The binder covers a surface of its target, a carboxymuconolactone decarboxylase-like domain-containing protein, that is built from helices and loops. Nonpolar side chains and exposed backbone lie there among several arginines. All structures and effects on binding described here come from a prediction model, with no laboratory test behind them.

Target sequence: MPSISHFRTPELARLPKTARRVLDRRAARLGFYPNFFLTFALRPLHLARWAAHYDELMLGRSELSALDRELIAVVVSRVNGCAYCLTTHGARLRVLSGDAAWGDSVARDFRRAGLDGRTRGMLEFAVKLTRRPESVSGKDLTRLRRHGFSEDGCWDILETAAMFNFTNRVATGSGVRPNFQYHRMGRGKTSRP

Starting sequence of the 63-residue minibinder: MKKKKTDAEKEAIVNKIVAKYVKRGYTDNEVYLVLYDVKTNELDIDSEDELDELVKEGLKKAR

Predicted structure:
């Protein structure tokens, strides 16, 4: 029986109610339990708190669209070489955009995907924060402001990029394998947002 | 005439290929990253031999 990561997979029946509800809610939406959530459930209270923060960051009120935030996820995941997160967020990008070819092109190389200057500027900051965080300065924030992001928008870009640096490392470090279902998401009439 | 594989059969092929290259010293993440790129290039790969060759070439390029 193949393992989903380098760590044991907690039994769903033995999880605390709060963590079980997080997993069940995801599975109801997706049609399967995401392997990252099952793996993270090794620390069930950490999973529950992370999931709540993640949902607020990615789906809560922001000048960044949900699409903007998934673009950050995909690009950071490509830079960090995180197969799990690239697979999952590439799938979400295809679903949100309704354009699988475009979503795949972004996941391959966002600089060749025809993105406008605002979006490219956001993603270039996310790349810089990921590869060379020690070189980030107020000049980078000024550059984001020139693209039209408010101070709050800059914070959301920063925190979203940082969140995916966290999840990329947990996913890669745990060895969690991507669920097979993600490869088909957003690629036809049967895909769901 | 080629019979289309189920998702379960495709997943078994993927797992076998992952196990093969991990045994050869690649990490799980390295192999899955190449698998992602192979599948996103719009290849409908039901053949184990074909997928193996594409993964082998992708891993060679990555290193």
């Amino acid at each position: 029986m193949p393992s989903i990561s380098h760590f044991r997979t907690p039994e769903l029946a033995r999880l605390p109610k709060t963590a079980r509800r997080v997993l069940d809610r995801r599975a109801a939406r997706l049609g399967f339990y995401p392997n990252f959530f099952l793996t993270f459930a090794l620390r069930p209270l950490h999973l529950a708190r992370w999931a709540a923060h993640y949902d607020e960051l990615m789906l809560g009120r922001s000048e960044l669209s949900a699409l903007d935030r998934e673009l950050i996820a995909v690009v950071v995941s490509r830079v960090n070489g995180c197969a799990y997160c690239l697979t999952t967020h590439g799938a979400r990008l295809r679903v949100l955009s309704g354009d699988a070819a475009w979503g795949d092109s972004v996941a391959r190389d966002f600089r060749r995907a025809g993105l406008d200057g605002r979006t490219r500027g956001m993603l270039e900051f996310a790349v810089k924060l990921t590869r060379r965080p020690e070189s980030v300065s107020g000049k980078d924030l000024t550059r984001l402001r020139r693209h039209g992001f408010s101070e709050d928008g800059c914070w959301d870009i920063l925190e979203t990029a940082a969140m995916f640096n966290f999840t990329n490392r947990v996913a890669t470090g745990s060895g969690v394998r991507p669920n097979f279902q993600y490869h088909r998401m957003g690629r036809g009439k049967t895909s769901r947002p | 005439m080629k019979k289309k594989k189920t998702d379960a059969e495709k997943e078994a092929i993927v797992n076998k290929i992952v196990a093969k290259y991990v045994k050869r010293g690649y990490t799980d993440n390295e192999v899955y990253l190449v698998l992602y790129d192979v599948k996103t290039n719009e290849l409908d790969i039901d053949s184990e031999d074909e997928l193996d060759e594409l993964v082998k070439e992708g891993l060679k390029k990555a290193r």

Initially, the binder's first helix leans on target Phe180, while its second runs across target Gly81, Ala83, Leu86, Thr87, Arg177 and Pro178. Every replacement is in the binder, and each mutant is compared with the parent sequence, meaning the best design so far.

## Mutant 1: positions 10 and 40

Lys10 to Met with Thr40 to Trp is predicted to be beneficial. Met10 keeps the lysine's contact with target Phe180, but offers the ring an uncharged side chain. Thr40 rests against target Asp104, whereas the much larger Trp40 lies against target Phe180, His183 and Arg184. The binder shifts, and its Asn41 trades a hydrogen bond with target Arg108 for one with Arg184. More nonpolar cover around Phe180 may explain the gain, though either replacement could supply it. This mutant becomes the parent sequence.

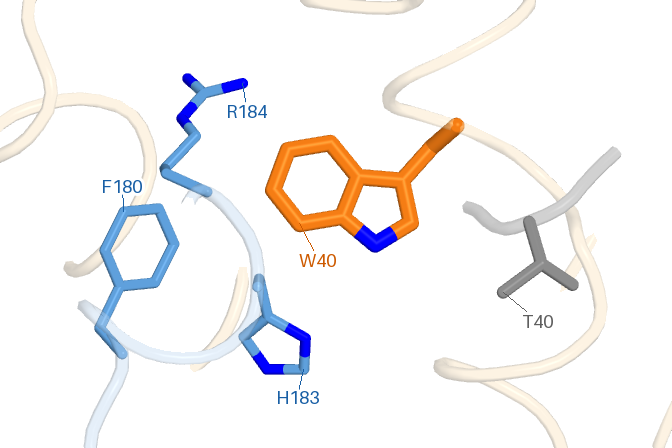
Thr40 to Trp near target Phe180, His183 and Arg184, with the old binder laid onto the new pose; the old side chain is gray, the new one orange and target residues blue. These views use one predicted model apiece and draw its polar contacts as dashes; the discussion ignores those that don't recur across predictions.

## Mutant 2: positions 28 and 39

With Asp28 to Arg and Lys39 to Phe, the predicted effect is strongly negative. In the parent sequence, Asp28 forms a salt bridge with target Arg177, and Lys39 sits near the similarly charged target Arg108. The mutant gives up that salt bridge and removes a possible repulsion, but the model cannot place it reliably, so no new contacts explain the result. Neither replacement is kept.

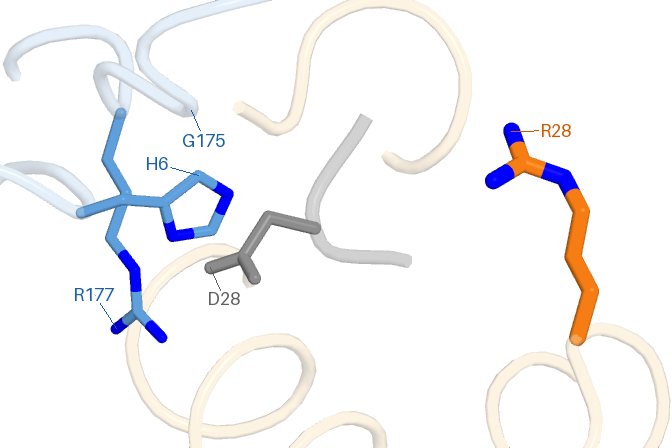
Asp28 to Arg near target His6, Gly175 and Arg177, with the mutant laid onto the parent sequence's pose.

## Mutant 3: positions 7 and 28

Asp7 to Asn together with Asp28 to Arg is predicted to be neutral. Asn7, in the first helix, replaces the salt bridge to target Arg184 with a hydrogen bond, stays against Phe180 and also touches Gln181. Arg28 gives up the aspartate's pairing with target Arg177 and bonds to the backbone of Gly175. The new contacts may offset the lost charge pairs. Arg28 is evidently tolerable in this company, which casts suspicion on Phe39 in mutant 2. The parent sequence stays.

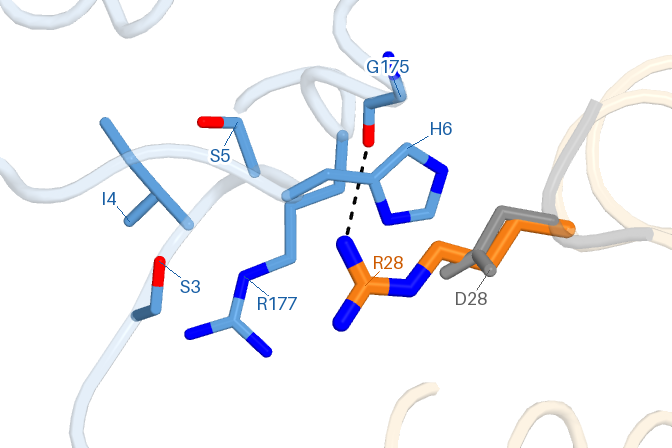
Asp28 to Arg with target Ser3, Ile4, Ser5, His6, Gly175 and Arg177.

## Mutant 4: positions 39 and 40

Combining Lys39 to Phe and Trp40 to Thr ranks far worse. The tryptophan that covers target Phe180, His183 and Arg184 is gone, as is the lysine near Arg108, and no trustworthy binding position emerges. Both mutants carrying Phe39 on this parent sequence fare badly, with or without Trp40, so crowding between the two rings cannot be the whole explanation. The pair is dropped.

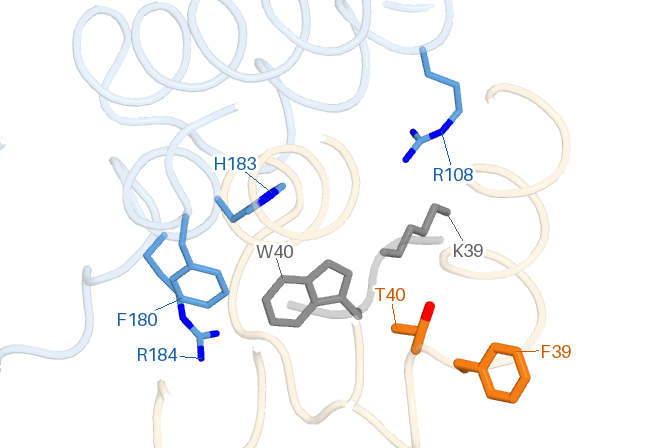
Trp40 to Thr and Lys39 to Phe near target Arg108, Phe180, His183 and Arg184, with the mutant laid onto the parent sequence's pose.

## Mutant 5: positions 18, 33, 35 and 41

Val18 to Met, Leu33 to His, Leu35 to Ile and Asn41 to Tyr are together expected to hurt badly. Met18 meets target Arg177 more fully than valine does, while Ile35 loses the leucine's faint contact with target His183. His33 still faces target Gly81 and Ala83, putting a polar ring on a patch that probably suits leucine better. Tyr41 stays against target Arg187 but lacks the asparagine's hydrogen bonds to Arg184 and the His183 backbone. The loss cannot be assigned to one replacement, and none is retained.

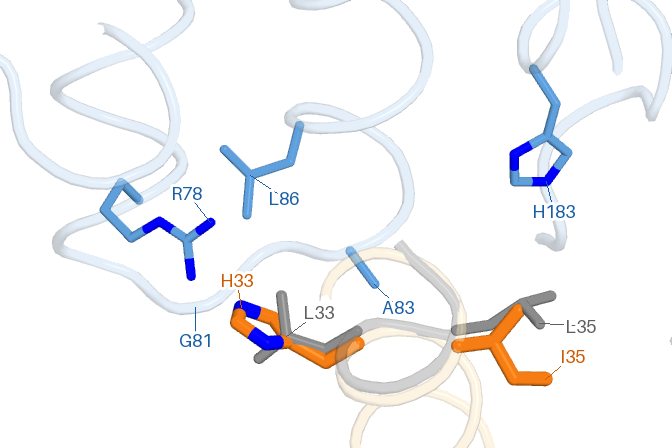
Leu33 to His and Leu35 to Ile with target Arg78, Gly81, Ala83, Leu86 and His183.

## Mutant 6: positions 11, 28, 40 and 43

The modelled interaction gets stronger with Glu11 to Gln, Asp28 to Arg, Trp40 to Thr and Leu43 to Pro. Gln11 remains against target Phe180 and adds a hydrogen bond to its backbone, for which an amide has a donor that glutamate lacks. Arg28 reaches target His6 and bonds to the Gly175 backbone, although its charge is close to Arg177. Thr40 returns to target Asp104. In the binder's loop, Pro43 meets target Arg187, where leucine has no lasting partner.

The binder shifts again: its Lys5 backbone bonds to target Arg184, while its Asn41 lets go of that residue. The gain belongs to the set as a whole, which becomes the parent sequence.

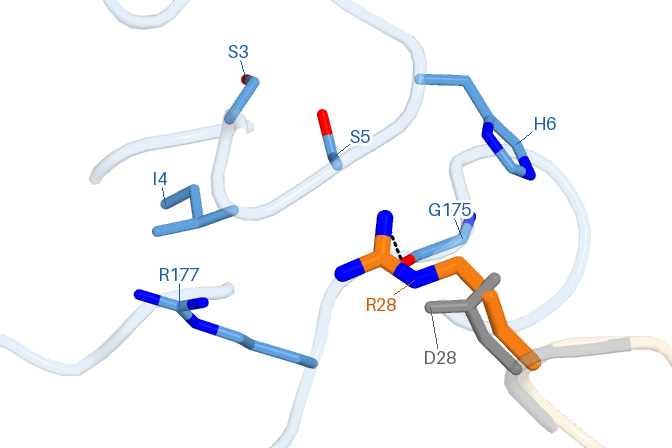
Asp28 to Arg with target Ser3, Ile4, Ser5, His6, Gly175 and Arg177.

## Mutant 7: positions 5, 10, 28 and 32

For Lys5 to Ala, Met10 to Ile, Arg28 to Lys and Tyr32 to Phe, the predicted effect is large and negative. Ala5 loses the backbone bond to target Arg184, and the shorter, branched Ile10 no longer holds target Phe180. Lys28 only grazes target Ser3 and Gly175, without the arginine's backbone bond or its contact with His6. Phe32 preserves the ring's contacts with target Arg177 and Pro178. Binder Gln11 also loses its bond to target Phe180, so several footholds seem to loosen together. The parent sequence is unchanged.

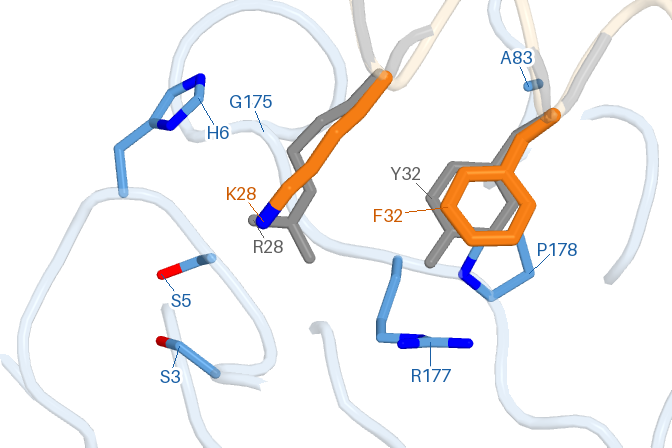
Arg28 to Lys and Tyr32 to Phe with target Ser3, Ser5, His6, Ala83, Gly175, Arg177 and Pro178.

## Mutant 8: positions 7 and 41

Asp7 to Asn plus Asn41 to Glu ranks about level with the parent sequence. Asn7 hydrogen-bonds to target Arg184 in place of a salt bridge, keeping contact with Gln181 but not Phe180. Glu41 turns a marginal contact with target Arg108 into a salt bridge. The changes may cancel, or each may matter little. They are not adopted.

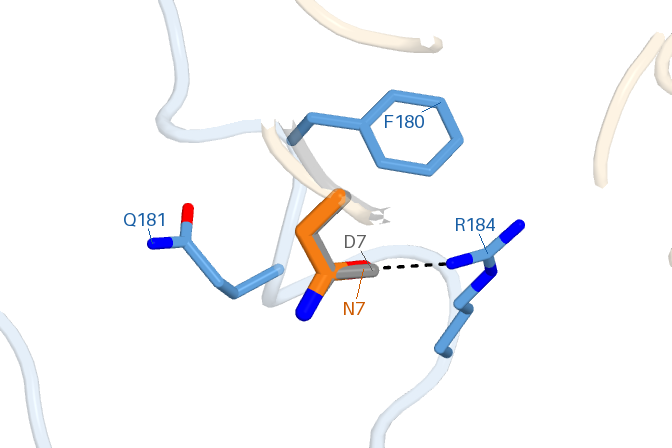
Asp7 to Asn with target Phe180, Gln181 and Arg184.

## Mutant 9: positions 4 and 41

Pairing Lys4 to Arg with Asn41 to Glu leaves the modelled interaction essentially unchanged. Arg4, near the binder's N terminus, lies against target Arg184 but retains the lysine's like charge. Glu41 again pairs with target Arg108. That salt bridge brings no net gain in either mutant, perhaps because water competes well for exposed charges. The parent sequence stands.

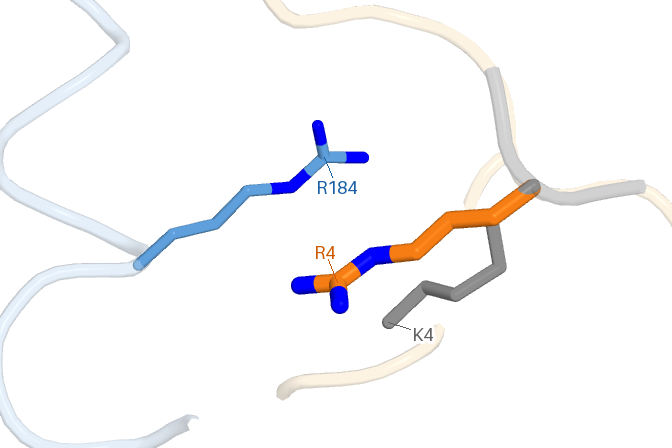
Lys4 to Arg beside target Arg184.

## Mutant 10: positions 29 and 39

Asn29 to Ile and Lys39 to Glu are jointly predicted to be deleterious. Asn29 hydrogen-bonds to the backbone of target Gly81 and Ala83. Isoleucine keeps the contact with target Thr172, but its side chain cannot make those bonds. Lys39 in this parent sequence lies along target Phe180 and His183, whereas the shorter Glu39 touches only His183. Either loss could account for the decline, and the mutant is set aside.

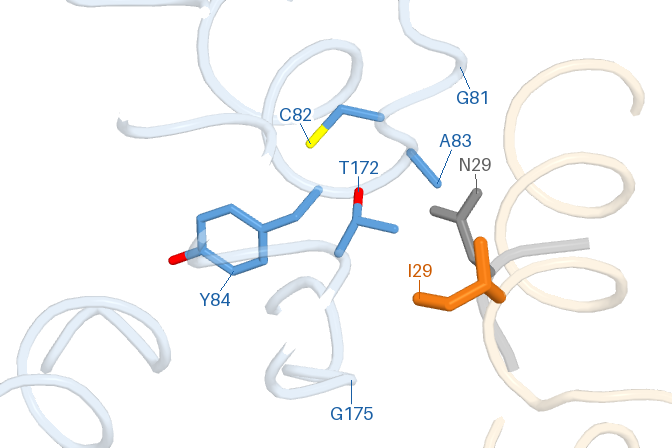
Asn29 to Ile with target Gly81, Cys82, Ala83, Tyr84, Thr172 and Gly175.

## Mutant 11: positions 7 and 39

Asp7 to Asn combined with Lys39 to Phe is expected to help. Asn7 retains target Phe180 and Gln181, with a hydrogen bond to Arg184 replacing the salt bridge. Phe39 takes over the lysine's place against target Phe180 and His183, where an aromatic ring is a natural partner. Elsewhere, binder Asn15 gains contact with target Arg177, and binder Arg28 settles against target Ser5 and Gly175.

Asn7 appears in two earlier neutral mutants, which hints at a role for Phe39 without isolating it. The contrast with mutants 2 and 4 may reflect the pose: their parent sequence holds position 39 near target Arg108, while this one presents it to rings. Both replacements enter the parent sequence.

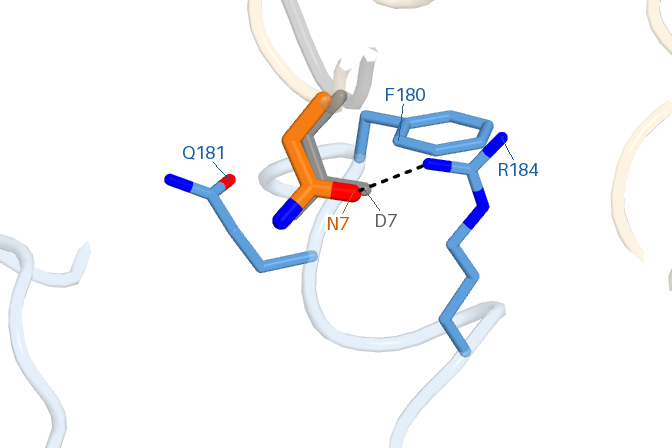
Asp7 to Asn with target Phe180, Gln181 and Arg184.

## Mutant 12: positions 4 and 36

Lys4 to Gln with Tyr36 to Leu has no clear predicted effect. Gln4 removes a positive charge near target Arg184 and makes little contact there. Leu36, in the second helix, covers target Leu86 and Thr87 as tyrosine does, and also touches His183. This patch apparently accepts a nonaromatic hydrophobic side chain. The parent sequence is retained.

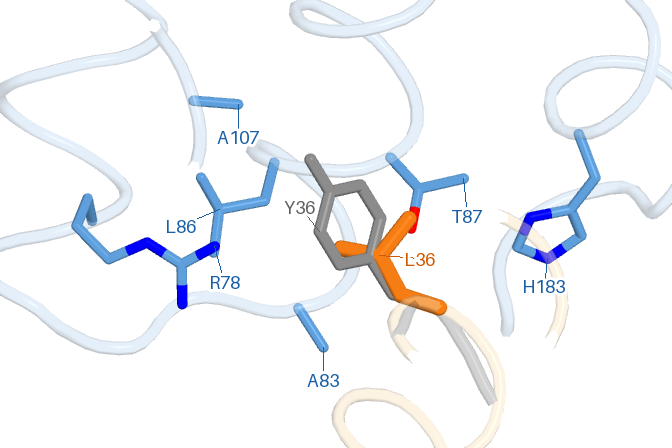
Tyr36 to Leu with target Arg78, Ala83, Leu86, Thr87, Ala107 and His183.

## Mutant 13: positions 33 and 36

The modelled interaction gets much weaker with Leu33 to Val and Tyr36 to Ile. The smaller Val33 keeps target Ala83 but loses Gly81. Ile36 holds target Leu86 and Thr87 and adds Ala83. Further away, binder Lys5 and Asn7 lose their hydrogen bonds to target Arg184, which now bonds to the backbone of binder Pro43 and Ile45. Both new side chains branch close to the backbone, which suits a helix less well than leucine and may alter how it sits. Neither is carried forward.

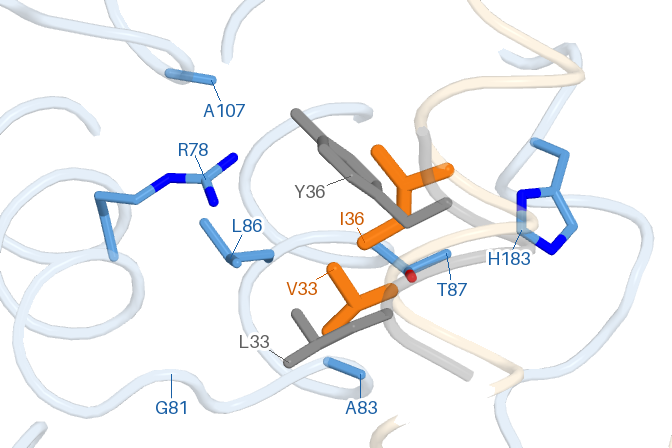
Tyr36 to Ile and Leu33 to Val with target Arg78, Gly81, Ala83, Leu86, Thr87, Ala107 and His183.

## Mutant 14: positions 28 and 39

A mutant carrying Arg28 to Phe and Phe39 to Tyr ranks worse. Phe28 touches target His6 and Arg177, but cannot reproduce the arginine's hydrogen bond to the Gly175 backbone. Binder Tyr32 loses its own bond to that backbone as well. Tyr39 keeps the contacts with target Phe180 and His183, so position 28 is the likelier cause, though a cost from the added hydroxyl is not excluded. The parent sequence remains.

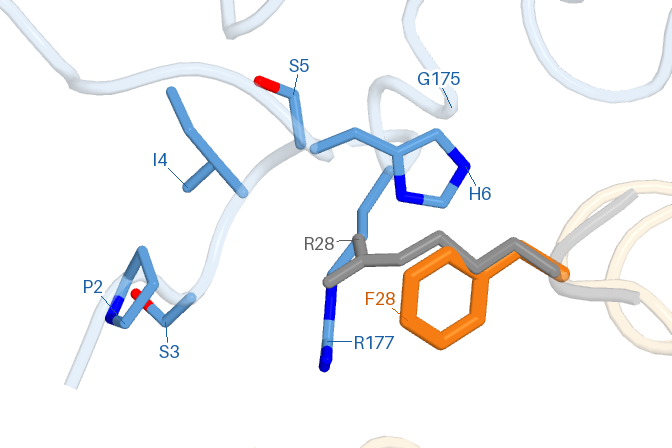
Arg28 to Phe with target Pro2, Ser3, Ile4, Ser5, His6, Gly175 and Arg177.

## Mutant 15: positions 7, 15, 36 and 39

Asn7 to Tyr, Asn15 to Tyr, Tyr36 to Leu and Phe39 to His are predicted to be strongly deleterious as a set. Bulky rings replace the small amides that bond to target Arg184 and Arg177, and a more polar ring replaces the one against target Phe180 and His183. Leu36, facing target Leu86 and Thr87, is tolerated in mutant 12, making the other replacements more suspect. The model finds no dependable arrangement for this complex, so contacts cannot settle the matter. The set is discarded.

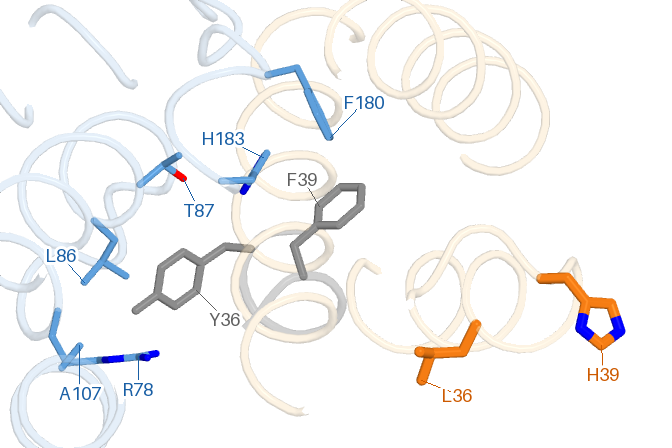
Tyr36 to Leu and Phe39 to His near target Arg78, Leu86, Thr87, Ala107, Phe180 and His183, with the mutant laid onto the parent sequence's pose.

## Best design and what the target favors

Mutant 11 is the best design overall. It ranks far better than the start, and its interface is predicted with confidence. It carries Asp7 to Asn, Lys10 to Met, Glu11 to Gln, Asp28 to Arg, Lys39 to Phe and Leu43 to Pro, with position 40 back at threonine.

Final sequence: MKKKKTNAEMQAIVNKIVAKYVKRGYTRNEVYLVLYDVFTNEPDIDSEDELDELVKEGLKKAR

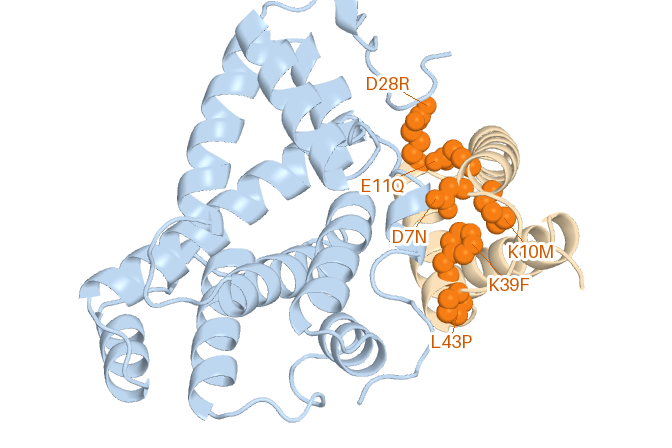
The whole final complex, with the target pale blue, the binder pale orange and side chains that differ from the start as orange spheres.

The predictions favor surrounding target Phe180 with uncharged side chains: nonpolar binder Met10 and Phe39, and the amides of Asn7 and Gln11, which also bond to target Arg184 and the Phe180 backbone. Phe39 is favored only alongside the other changes that accompany it here. Along the second helix, the predictions favor hydrogen-bond donors for exposed target backbone, with binder Arg28 and Tyr32 at target Gly175 and binder Asn29 at target Gly81 and Ala83. Binder Leu33 covers that same small patch, and tyrosine or leucine at position 36 suits target Leu86 and Thr87. Binder Asn15 and Pro43 engage target Arg177 and Arg187, respectively.

Since every replacement is tested in company, the cautions apply to combinations. The predictions disfavor sets that remove the backbone bonds at positions 28 or 29, swap out Leu33, or put bulky rings at positions 7 and 15. Despite the target's many arginines, an added salt bridge to Arg108 brings no predicted gain, and the favored design relies on close nonpolar contact and well-placed hydrogen bonds.